Student: The target is baseplate assembly protein W from Gammaproteobacteria: MKFTGMDCHNGRALSDSDHIRQSITDILMTPIGARVMRREYGSLLPNLIDQPQNPALRLKIMSACYMALLRWEPRIRLQTINYLRSDQGELSVEISGVNVQNDTQLLISIPVR

The starting binder is: EALEELLEFFESGDYEDFLKFIFSLTALVLEGAEDSSPEVDKLIDLFLYYFEKIIKLLQDGRKGSKEKVKKAFKAMQRIAKKIQRLKRQ

Predicted starting complex, target first:
Amino acid sequence: MKFTGMDCHNGRALSDSDHIRQSITDILMTPIGARVMRREYGSLLPNLIDQPQNPALRLKIMSACYMALLRWEPRIRLQTINYLRSDQGELSVEISGVNVQNDTQLLISIPVR
Amino acid sequence: EALEELLEFFESGDYEDFLKFIFSLTALVLEGAEDSSPEVDKLIDLFLYYFEKIIKLLQDGRKGSKEKVKKAFKAMQRIAKKIQRLKRQ
Repeated sequence: MKFTGMDCHNGRALSDSDHIRQSITDILMTPIGARVMRREYGSLLPNLIDQPQNPALRLKIMSACYMALLRWEPRIRLQTINYLRSDQGELSVEISGVNVQNDTQLLISIPVR
Repeated sequence: EALEELLEFFESGDYEDFLKFIFSLTALVLEGAEDSSPEVDKLIDLFLYYFEKIIKLLQDGRKGSKEKVKKAFKAMQRIAKKIQRLKRQ
């Protein structure tokens, strides 16, 4: 498709990064199967937040995030994904990486519960 | 075998098939981790370290990374096999 590559070359770095941040949040918080036209879009992350906290859940959360972002958001080169749990049991996912289009650092924090 | 196929997918840039191999191995680890023990928990952490390393190698796509992909994958296979053996006990 001719428009995607050309528009990215002419786009502003901050605008491109904002789109990537929005895309990452949408991908991770959309349950797989929730979109009628794109049943594979999304992640398993929404299905994991109610499970008992243990190291296996950590691996499930981390793999769900990597699986979804590597498939659906190729504009970020992922560096780290961490999940953080507060004293009250709240879960957030922090993603760091690089916007491959302009080499800017991205840090995204998603409160998932 | 599985390693040779993985390296072919890495060299060709066939990220979908590369990811399928990595995630199938992850599924094996998760199957073995249902009733985790302190020993299994430690192995899961080590598996995740190599999991993230191999994903970064895929994203970089640099020449000369093939040997690092091989080493990381072999480590992941060894860990997954050990977790499966511990599950049977």

Tutor: Every structure and outcome here is a computed prediction, not a laboratory measurement.

Student: What does T26V/E52I do to the binder?

Tutor: It is predicted to improve binding. Binder T26 only grazes target S63, whereas V26 packs against target L59. Binder I52 keeps the glutamate's contact with target M62 but loses its packing and hydrogen bond with target Y66. Added nonpolar surface may explain the gain, though neither substitution is tested alone. This variant becomes the parent sequence, on which the next is built.

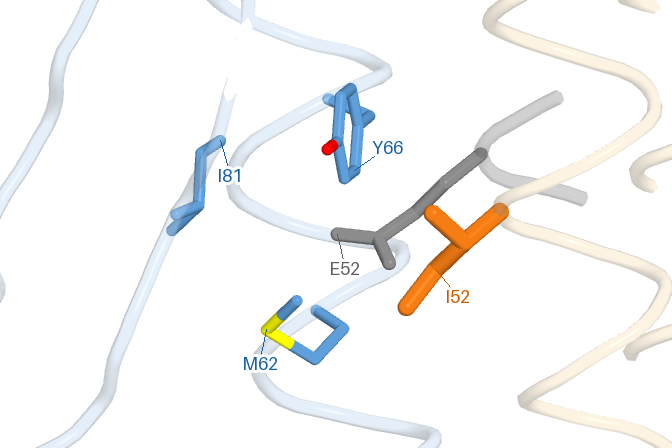
E52I beside target M62, Y66 and I81, with the old side chain gray, the new one orange and target residues blue. These views use one predicted model apiece and draw its polar contacts as dashes; the text counts only contacts that most of the models share.

Student: What about L48A/K56A?

Tutor: That variant is predicted to bind much more weakly, so it is dropped. Binder L48 lies against target R58, L59 and M62, while alanine reaches only M62. Binder position 56 loses a marginal contact with target Q79. The smaller side chains probably give up packing with nothing to compensate.

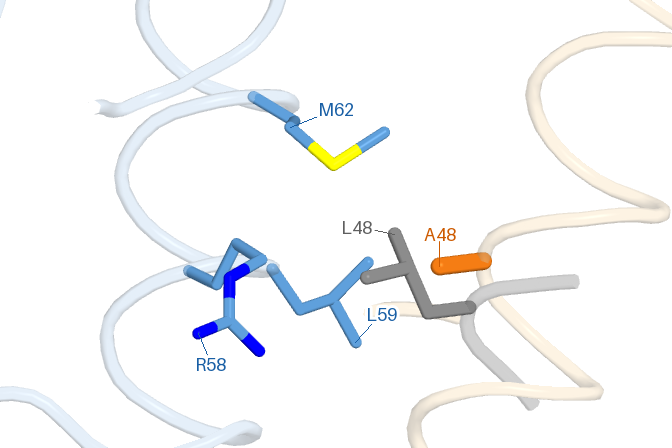
L48A with target R58, L59 and M62.

Student: And A33M/D41I/L48F?

Tutor: By the model, it is far less likely to bind. Binder M33 gains packing with target P55, A56 and L59, but binder I41 loses P55, and F48 retains only L59. The whole binder shifts, perhaps to accommodate the bulkier side chains. The parent sequence stays.

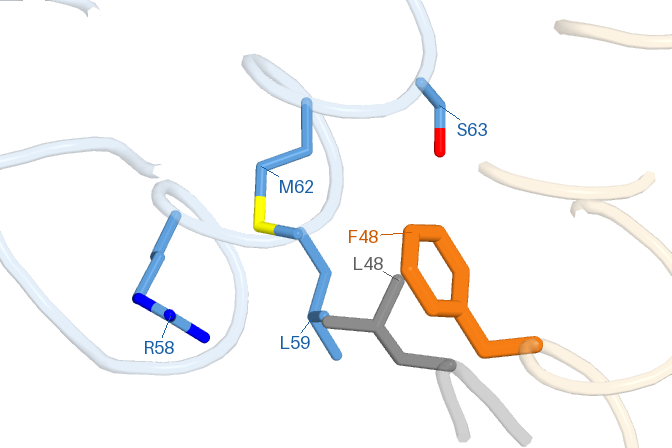
L48F near target R58, L59, M62 and S63.

Student: How does I44V/L48A fare?

Tutor: It is predicted to weaken binding and is not kept. Binder V44 holds target P55 and L59 but loses target A56, and binder A48 merely brushes L59. The salt bridge from binder D45 to target R58 also disappears. Trimming both neighbors seems to loosen the fit against the target helix.

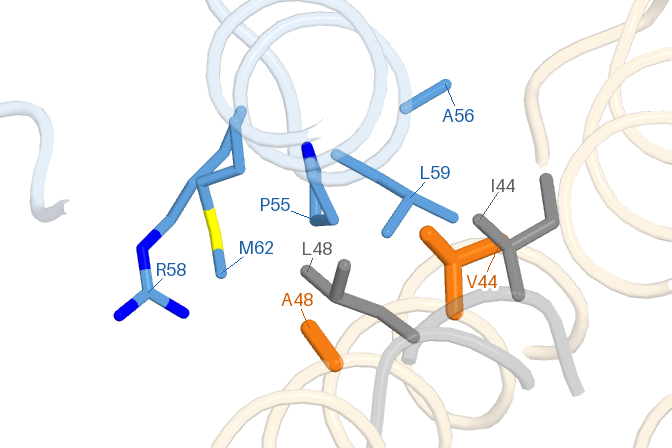
I44V/L48A with target P55, A56, R58, L59 and M62.

Student: What happens with L48A/I52N/K56A?

Tutor: This variant is predicted to bind much more tightly and becomes the parent sequence. Where binder I52 rests on target M62, N52 hydrogen bonds to target Y66, N82 and the backbone of I81, and packs against T80. Binder A48 touches target M62, and binder A56 touches target Q79. Only I52N separates this variant from the unfavorable L48A/K56A, so asparagine makes the difference in this background. Its amide both donates and accepts hydrogen bonds, which plausibly suits the polar groups along the target strand.

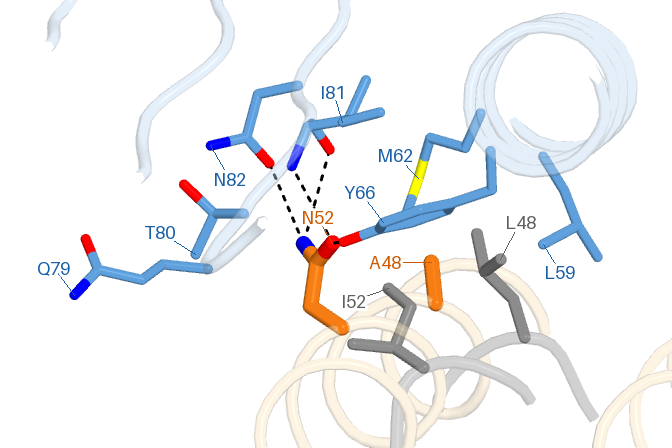
I52N and L48A with target M62, Y66, T80, I81 and N82.

Student: What does D45I/F47Y do?

Tutor: It is predicted to impair binding greatly, and the parent sequence stands. Binder I45 still meets target P55 but cannot form the salt bridge to target R58. Binder Y47 stays on target L59, possibly bringing its hydroxyl into nonpolar surroundings. Hydrogen bonds from binder N52 to target N82 and from binder Q59 to the target L78 backbone are lost too.

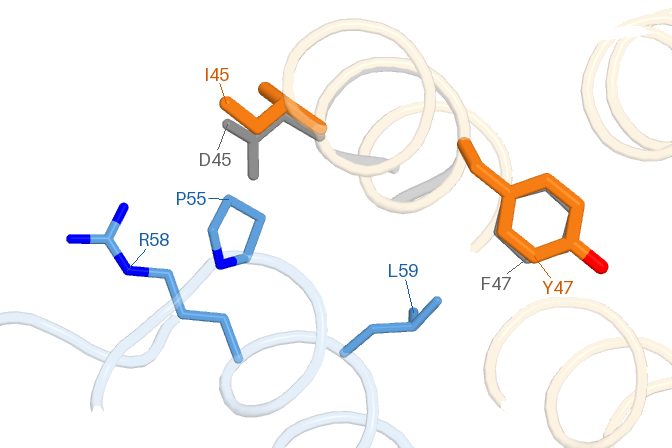
D45I/F47Y beside target P55, R58 and L59.

Student: And A33G/D41E/I44Y?

Tutor: The model rates it less likely to bind, so it is set aside. Binder E41 and Y44 keep their predecessors' partners, while G33 loses a faint contact with target A56. Binder V29 and F51 both come away from target L59. The large tyrosine may disturb nearby packing, or glycine may destabilize its helix.

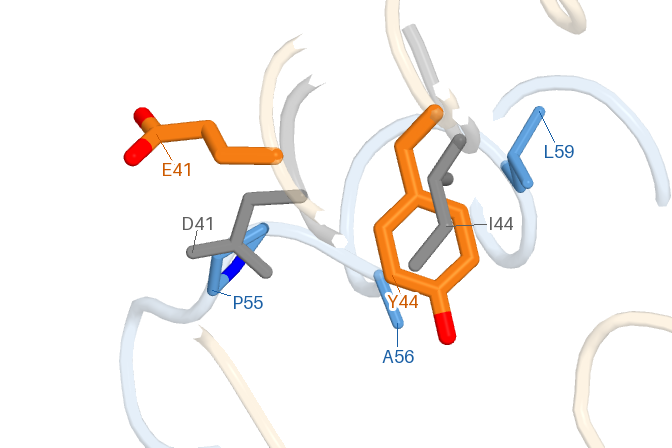
I44Y and D41E with target P55, A56 and L59.

Student: How about F47Y/F51Y/A56V?

Tutor: Predicted binding is much weaker, and none of these is kept. Binder Y51 gains a hydrogen bond to target S63 but loses the phenylalanine's packing with target L59 and Y66. Binder Y47 and V56 retain their partners, yet binder N52 loses its bond to the target I81 backbone. The new hydrogen bond apparently cannot make up for the disruption.

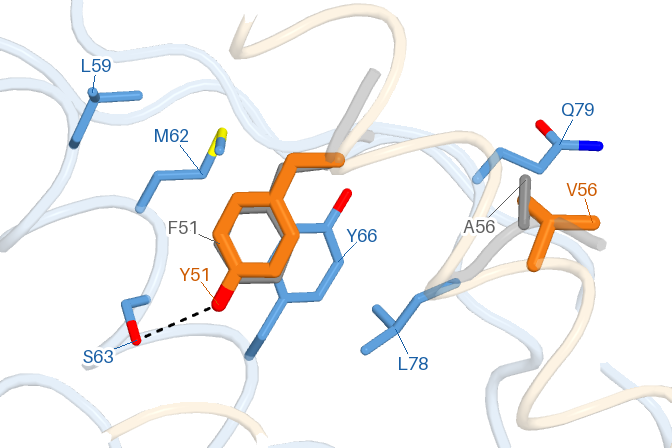
F51Y and A56V with target L59, M62, S63, Y66 and Q79.

Student: What comes of I44M/D60R?

Tutor: It is predicted to bind more weakly, leaving the parent sequence in place. Binder M44 covers target P55, A56 and L59 as isoleucine does, and binder position 60 hardly reaches target R77 with either charge. However, binder V26 and V29 lose target L59. Flexible methionine may support that cluster less well, or the arginines may repel.

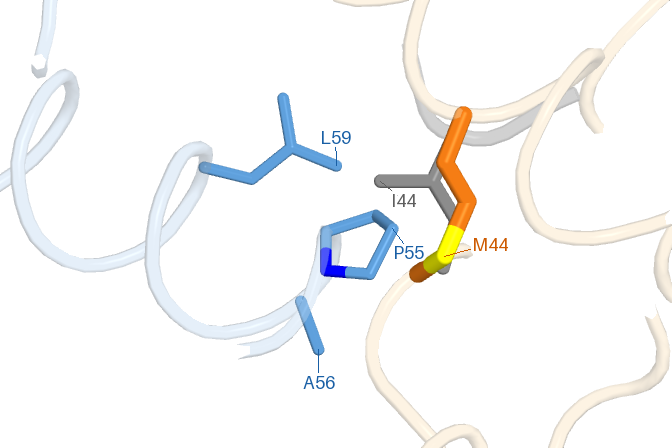
I44M against target P55, A56 and L59.

Student: What about L30Y/D45G/F47L?

Tutor: It is far less likely to bind, by the model, and is discarded. The variant cannot be placed reliably, so its contacts are unknown. In the parent sequence, binder L30 and F47 both meet target L59, and binder D45 pairs with target R58. Reshaping that patch while putting glycine in a helix may be too disruptive.

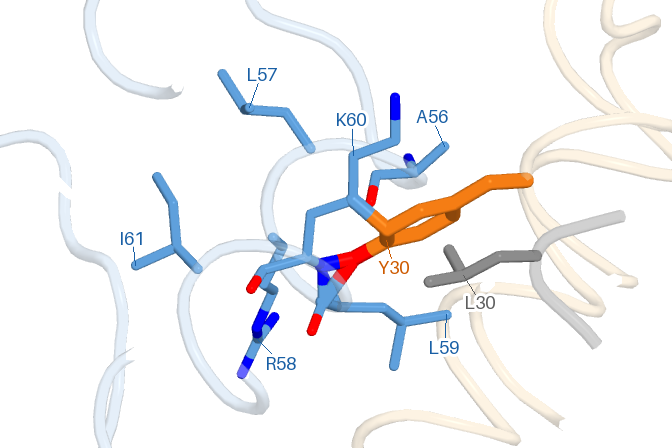
L30Y near target A56, L59 and K60.

Student: And A48L/F51H/A56R?

Tutor: These substitutions are predicted to weaken binding sharply and are not carried forward. No trustworthy arrangement of the complex emerges. In the parent sequence, binder F51 spans target L59, M62, S63 and Y66, a largely nonpolar surface that histidine may suit poorly. Enlarging both binder alanines could also cause crowding.

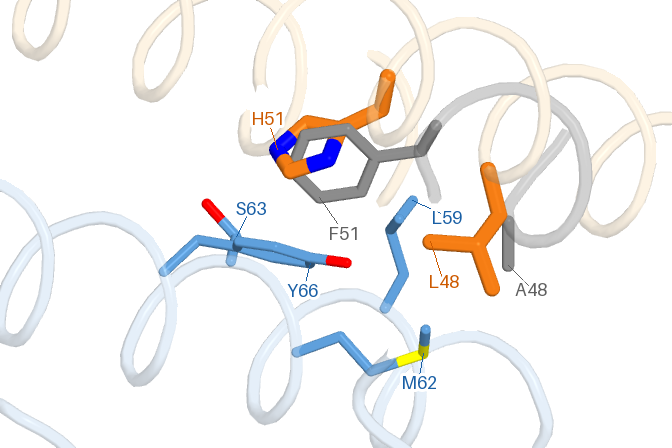
F51H and A48L with target L59, M62, S63 and Y66.

Student: How does A33L/D41R/A48S compare?

Tutor: The model finds it much less likely to bind, so the parent sequence remains. With its position on the target uncertain, new contacts offer no explanation. Serine adds polarity where binder A48 meets target M62, and arginine reverses the charge where binder D41 meets target P55. Either could matter, as could the larger binder L33.

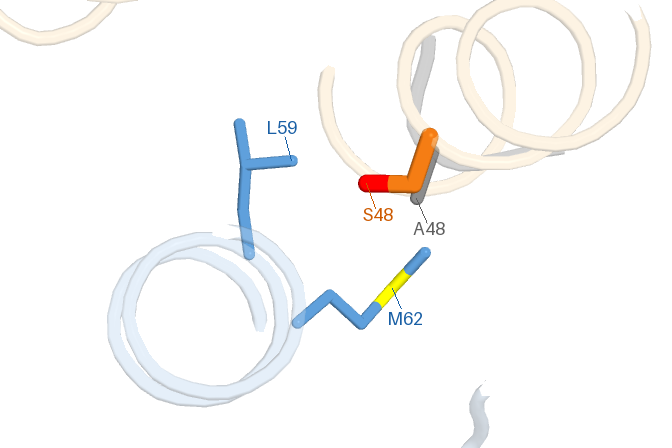
A48S by target L59 and M62, with the variant overlaid on the parent's pose.

Student: What does F23L/F47R give?

Tutor: It gives a large predicted loss of binding and is dropped. Again the binder has no dependable placement. In the parent sequence, binder F23 lies on target Y66 and M67, and binder F47 on target L59. Shrinking the first and putting a charge at the second probably undermines the hydrophobic interface.

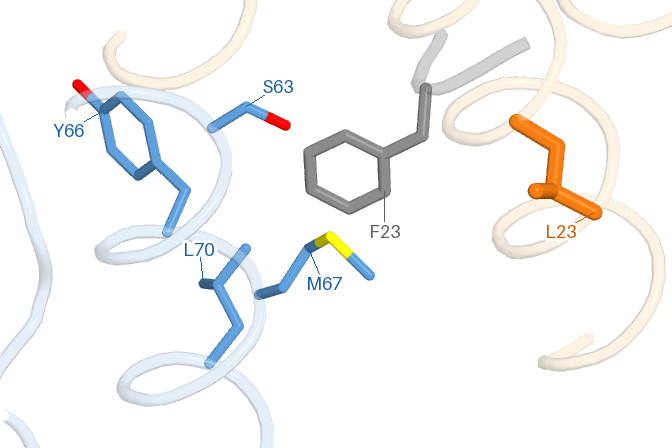
F23L by target S63, Y66, M67 and L70, with the variant overlaid on the parent's pose.

Student: And D35N/D45E/K81R?

Tutor: Predicted binding is essentially unchanged, and the parent sequence is retained. Binder positions 35 and 81 make no lasting target contact before or after. Binder E45 still touches target P55 but lacks the salt bridge to target R58, which suggests that this bridge is not essential.

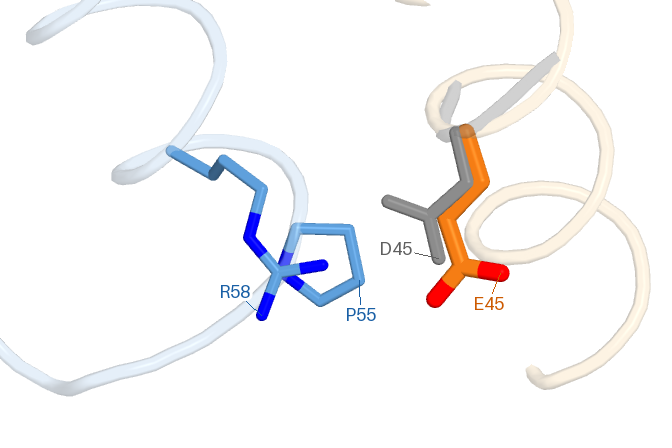
D45E with target P55 and R58.

Student: What happens with E1S/L19H/I83V?

Tutor: It is predicted to strengthen binding and becomes the parent sequence. Binder H19 keeps the leucine's contact with target L70 and adds packing and a hydrogen bond with target Y66, while binder N52 gives up its own bond to that tyrosine. Binder I55 also picks up target I81. Since binder positions 1 and 83 make no steady contact, the polar histidine ring is the likeliest cause, though it is not tested alone.

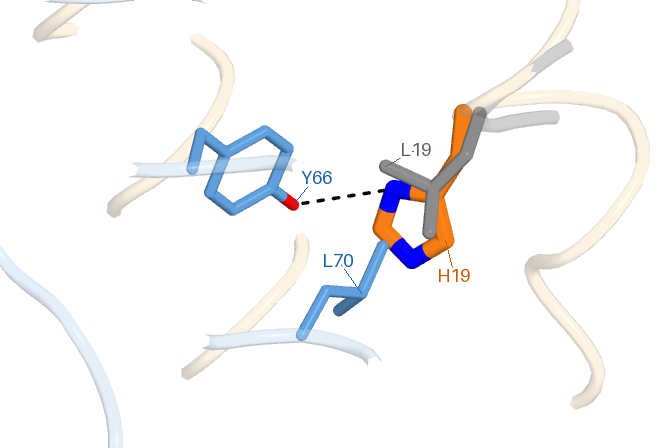
L19H beside target Y66 and L70.

Student: How about D41F/F51L?

Tutor: By the model, it is about as likely to bind as the parent sequence, which stays. Binder F41 adds target N54 to its contact with P55, while binder L51 keeps target Y66 but loses M62 and S63. Binder E34 gains a salt bridge to target K60, and binder N52 replaces H19 in bonding to target Y66. Gains and losses may cancel.

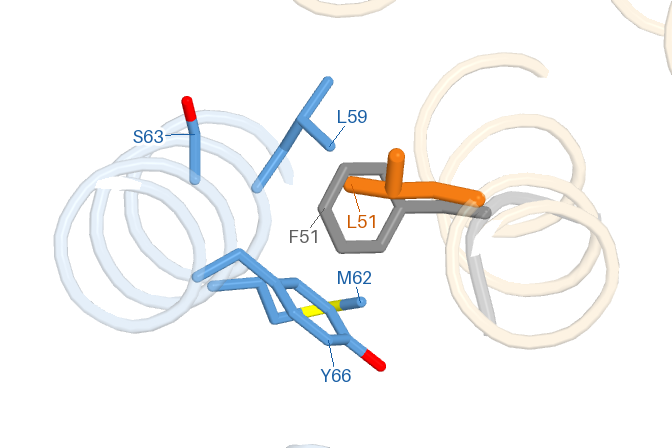
F51L with target L59, M62, S63 and Y66.

Student: And F47W/F51L?

Tutor: That pair is predicted to bind far more weakly and is not adopted. Binder W47 remains on target L59, but binder L51 only skims target M62, and binder H19 and F23 both lose target Y66. Because F51L is tolerated alongside D41F, either the bulky tryptophan is costly or binder F41 offsets a cost of the leucine.

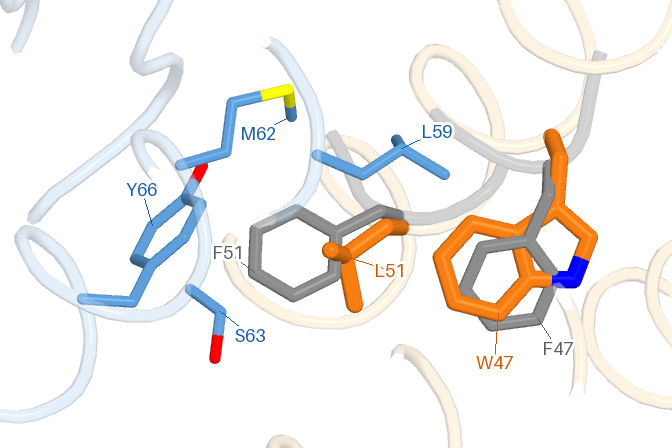
F47W/F51L near target L59, M62, S63 and Y66.

Student: What does F23Y/D45E/I55G do?

Tutor: It is predicted to impair binding severely, so the parent sequence holds. Binder I55 packs against target Y66, Q79 and I81, whereas glycine scarcely reaches the target. Binder Y23 keeps target M67 but loses Y66, and the hydrogen bonds from binder H19 and Q59 vanish. Binder E45 preserves the aspartate's contacts here, so the other substitutions are likelier causes.

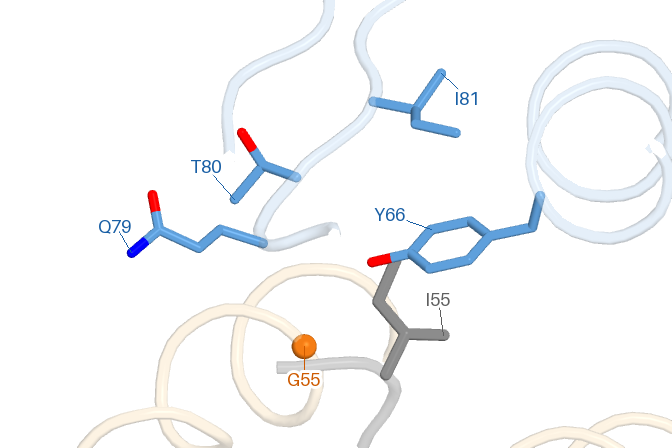
I55G with target Y66, Q79, T80 and I81.

Student: What about V26K/A56V?

Tutor: The model makes this variant much less likely to bind, and it is dropped. Binder K26 still touches target L59 and adds a hydrogen bond to target S63, while binder V56 stays on target Q79. Yet binder V29 loses target L59, binder I55 loses target I81, and binder H19 no longer bonds to target Y66. A partly buried charge may be responsible, or valine may fit poorly beside the target strand.

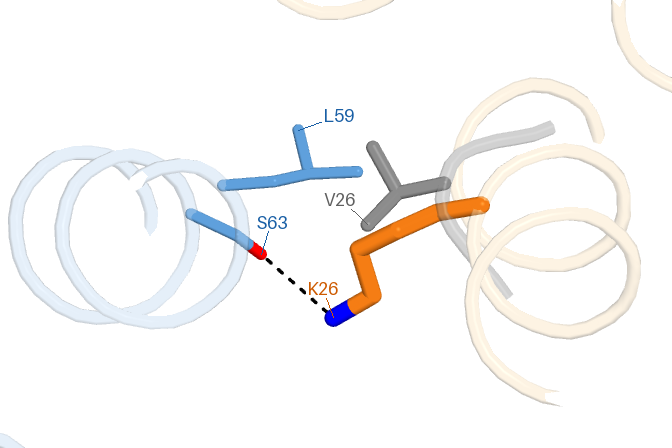
V26K beside target L59 and S63.

Student: Which design comes out best overall?

Tutor: It is the one carrying E1S/L19H/T26V/L48A/E52N/K56A/I83V, predicted to bind much more tightly than the starting binder: SALEELLEFFESGDYEDFHKFIFSLVALVLEGAEDSSPEVDKLIDLFAYYFNKIIALLQDGRKGSKEKVKKAFKAMQRIAKKVQRLKRQ

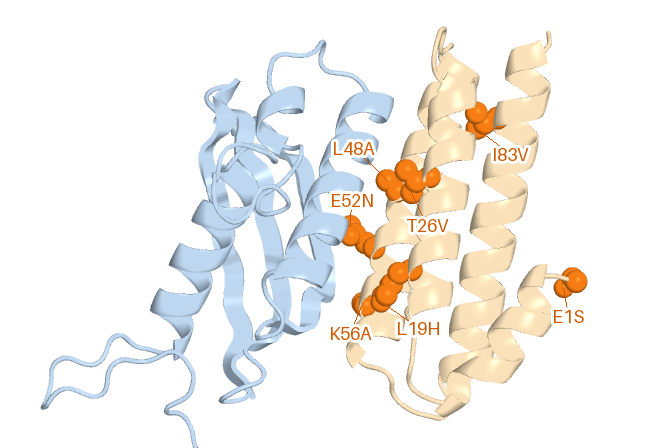
The final complex, with the target pale blue, the binder pale orange and side chains that differ from the start as orange spheres.

Student: So what does this target want from a binder?

Tutor: The predictions favor nonpolar cover along the target helix. Binder V26, V29, L30, I44 and F47 gather around target L59, while binder F23 and F51 together cover target M62, S63, Y66 and M67. Beside that patch they favor well-placed polar groups: binder H19 bonding to target Y66, binder N52 to target N82 and the I81 backbone, and binder Q59 to the target L78 backbone, with binder I55 packed among them. Alanines at binder positions 48 and 56 work when N52 accompanies them. Binder D45 pairs with target R58, though that bridge appears dispensable.

The predictions disfavor variants that put charges or hydroxyls into the nonpolar patch, replace binder F47 or I44, or introduce glycine into the contacting helices. Those substitutions all come in combinations, so the cost of each is an inference. A new hydrogen bond to target S63 rescues neither variant that forms it, which suggests that polar contacts help when the surrounding packing survives.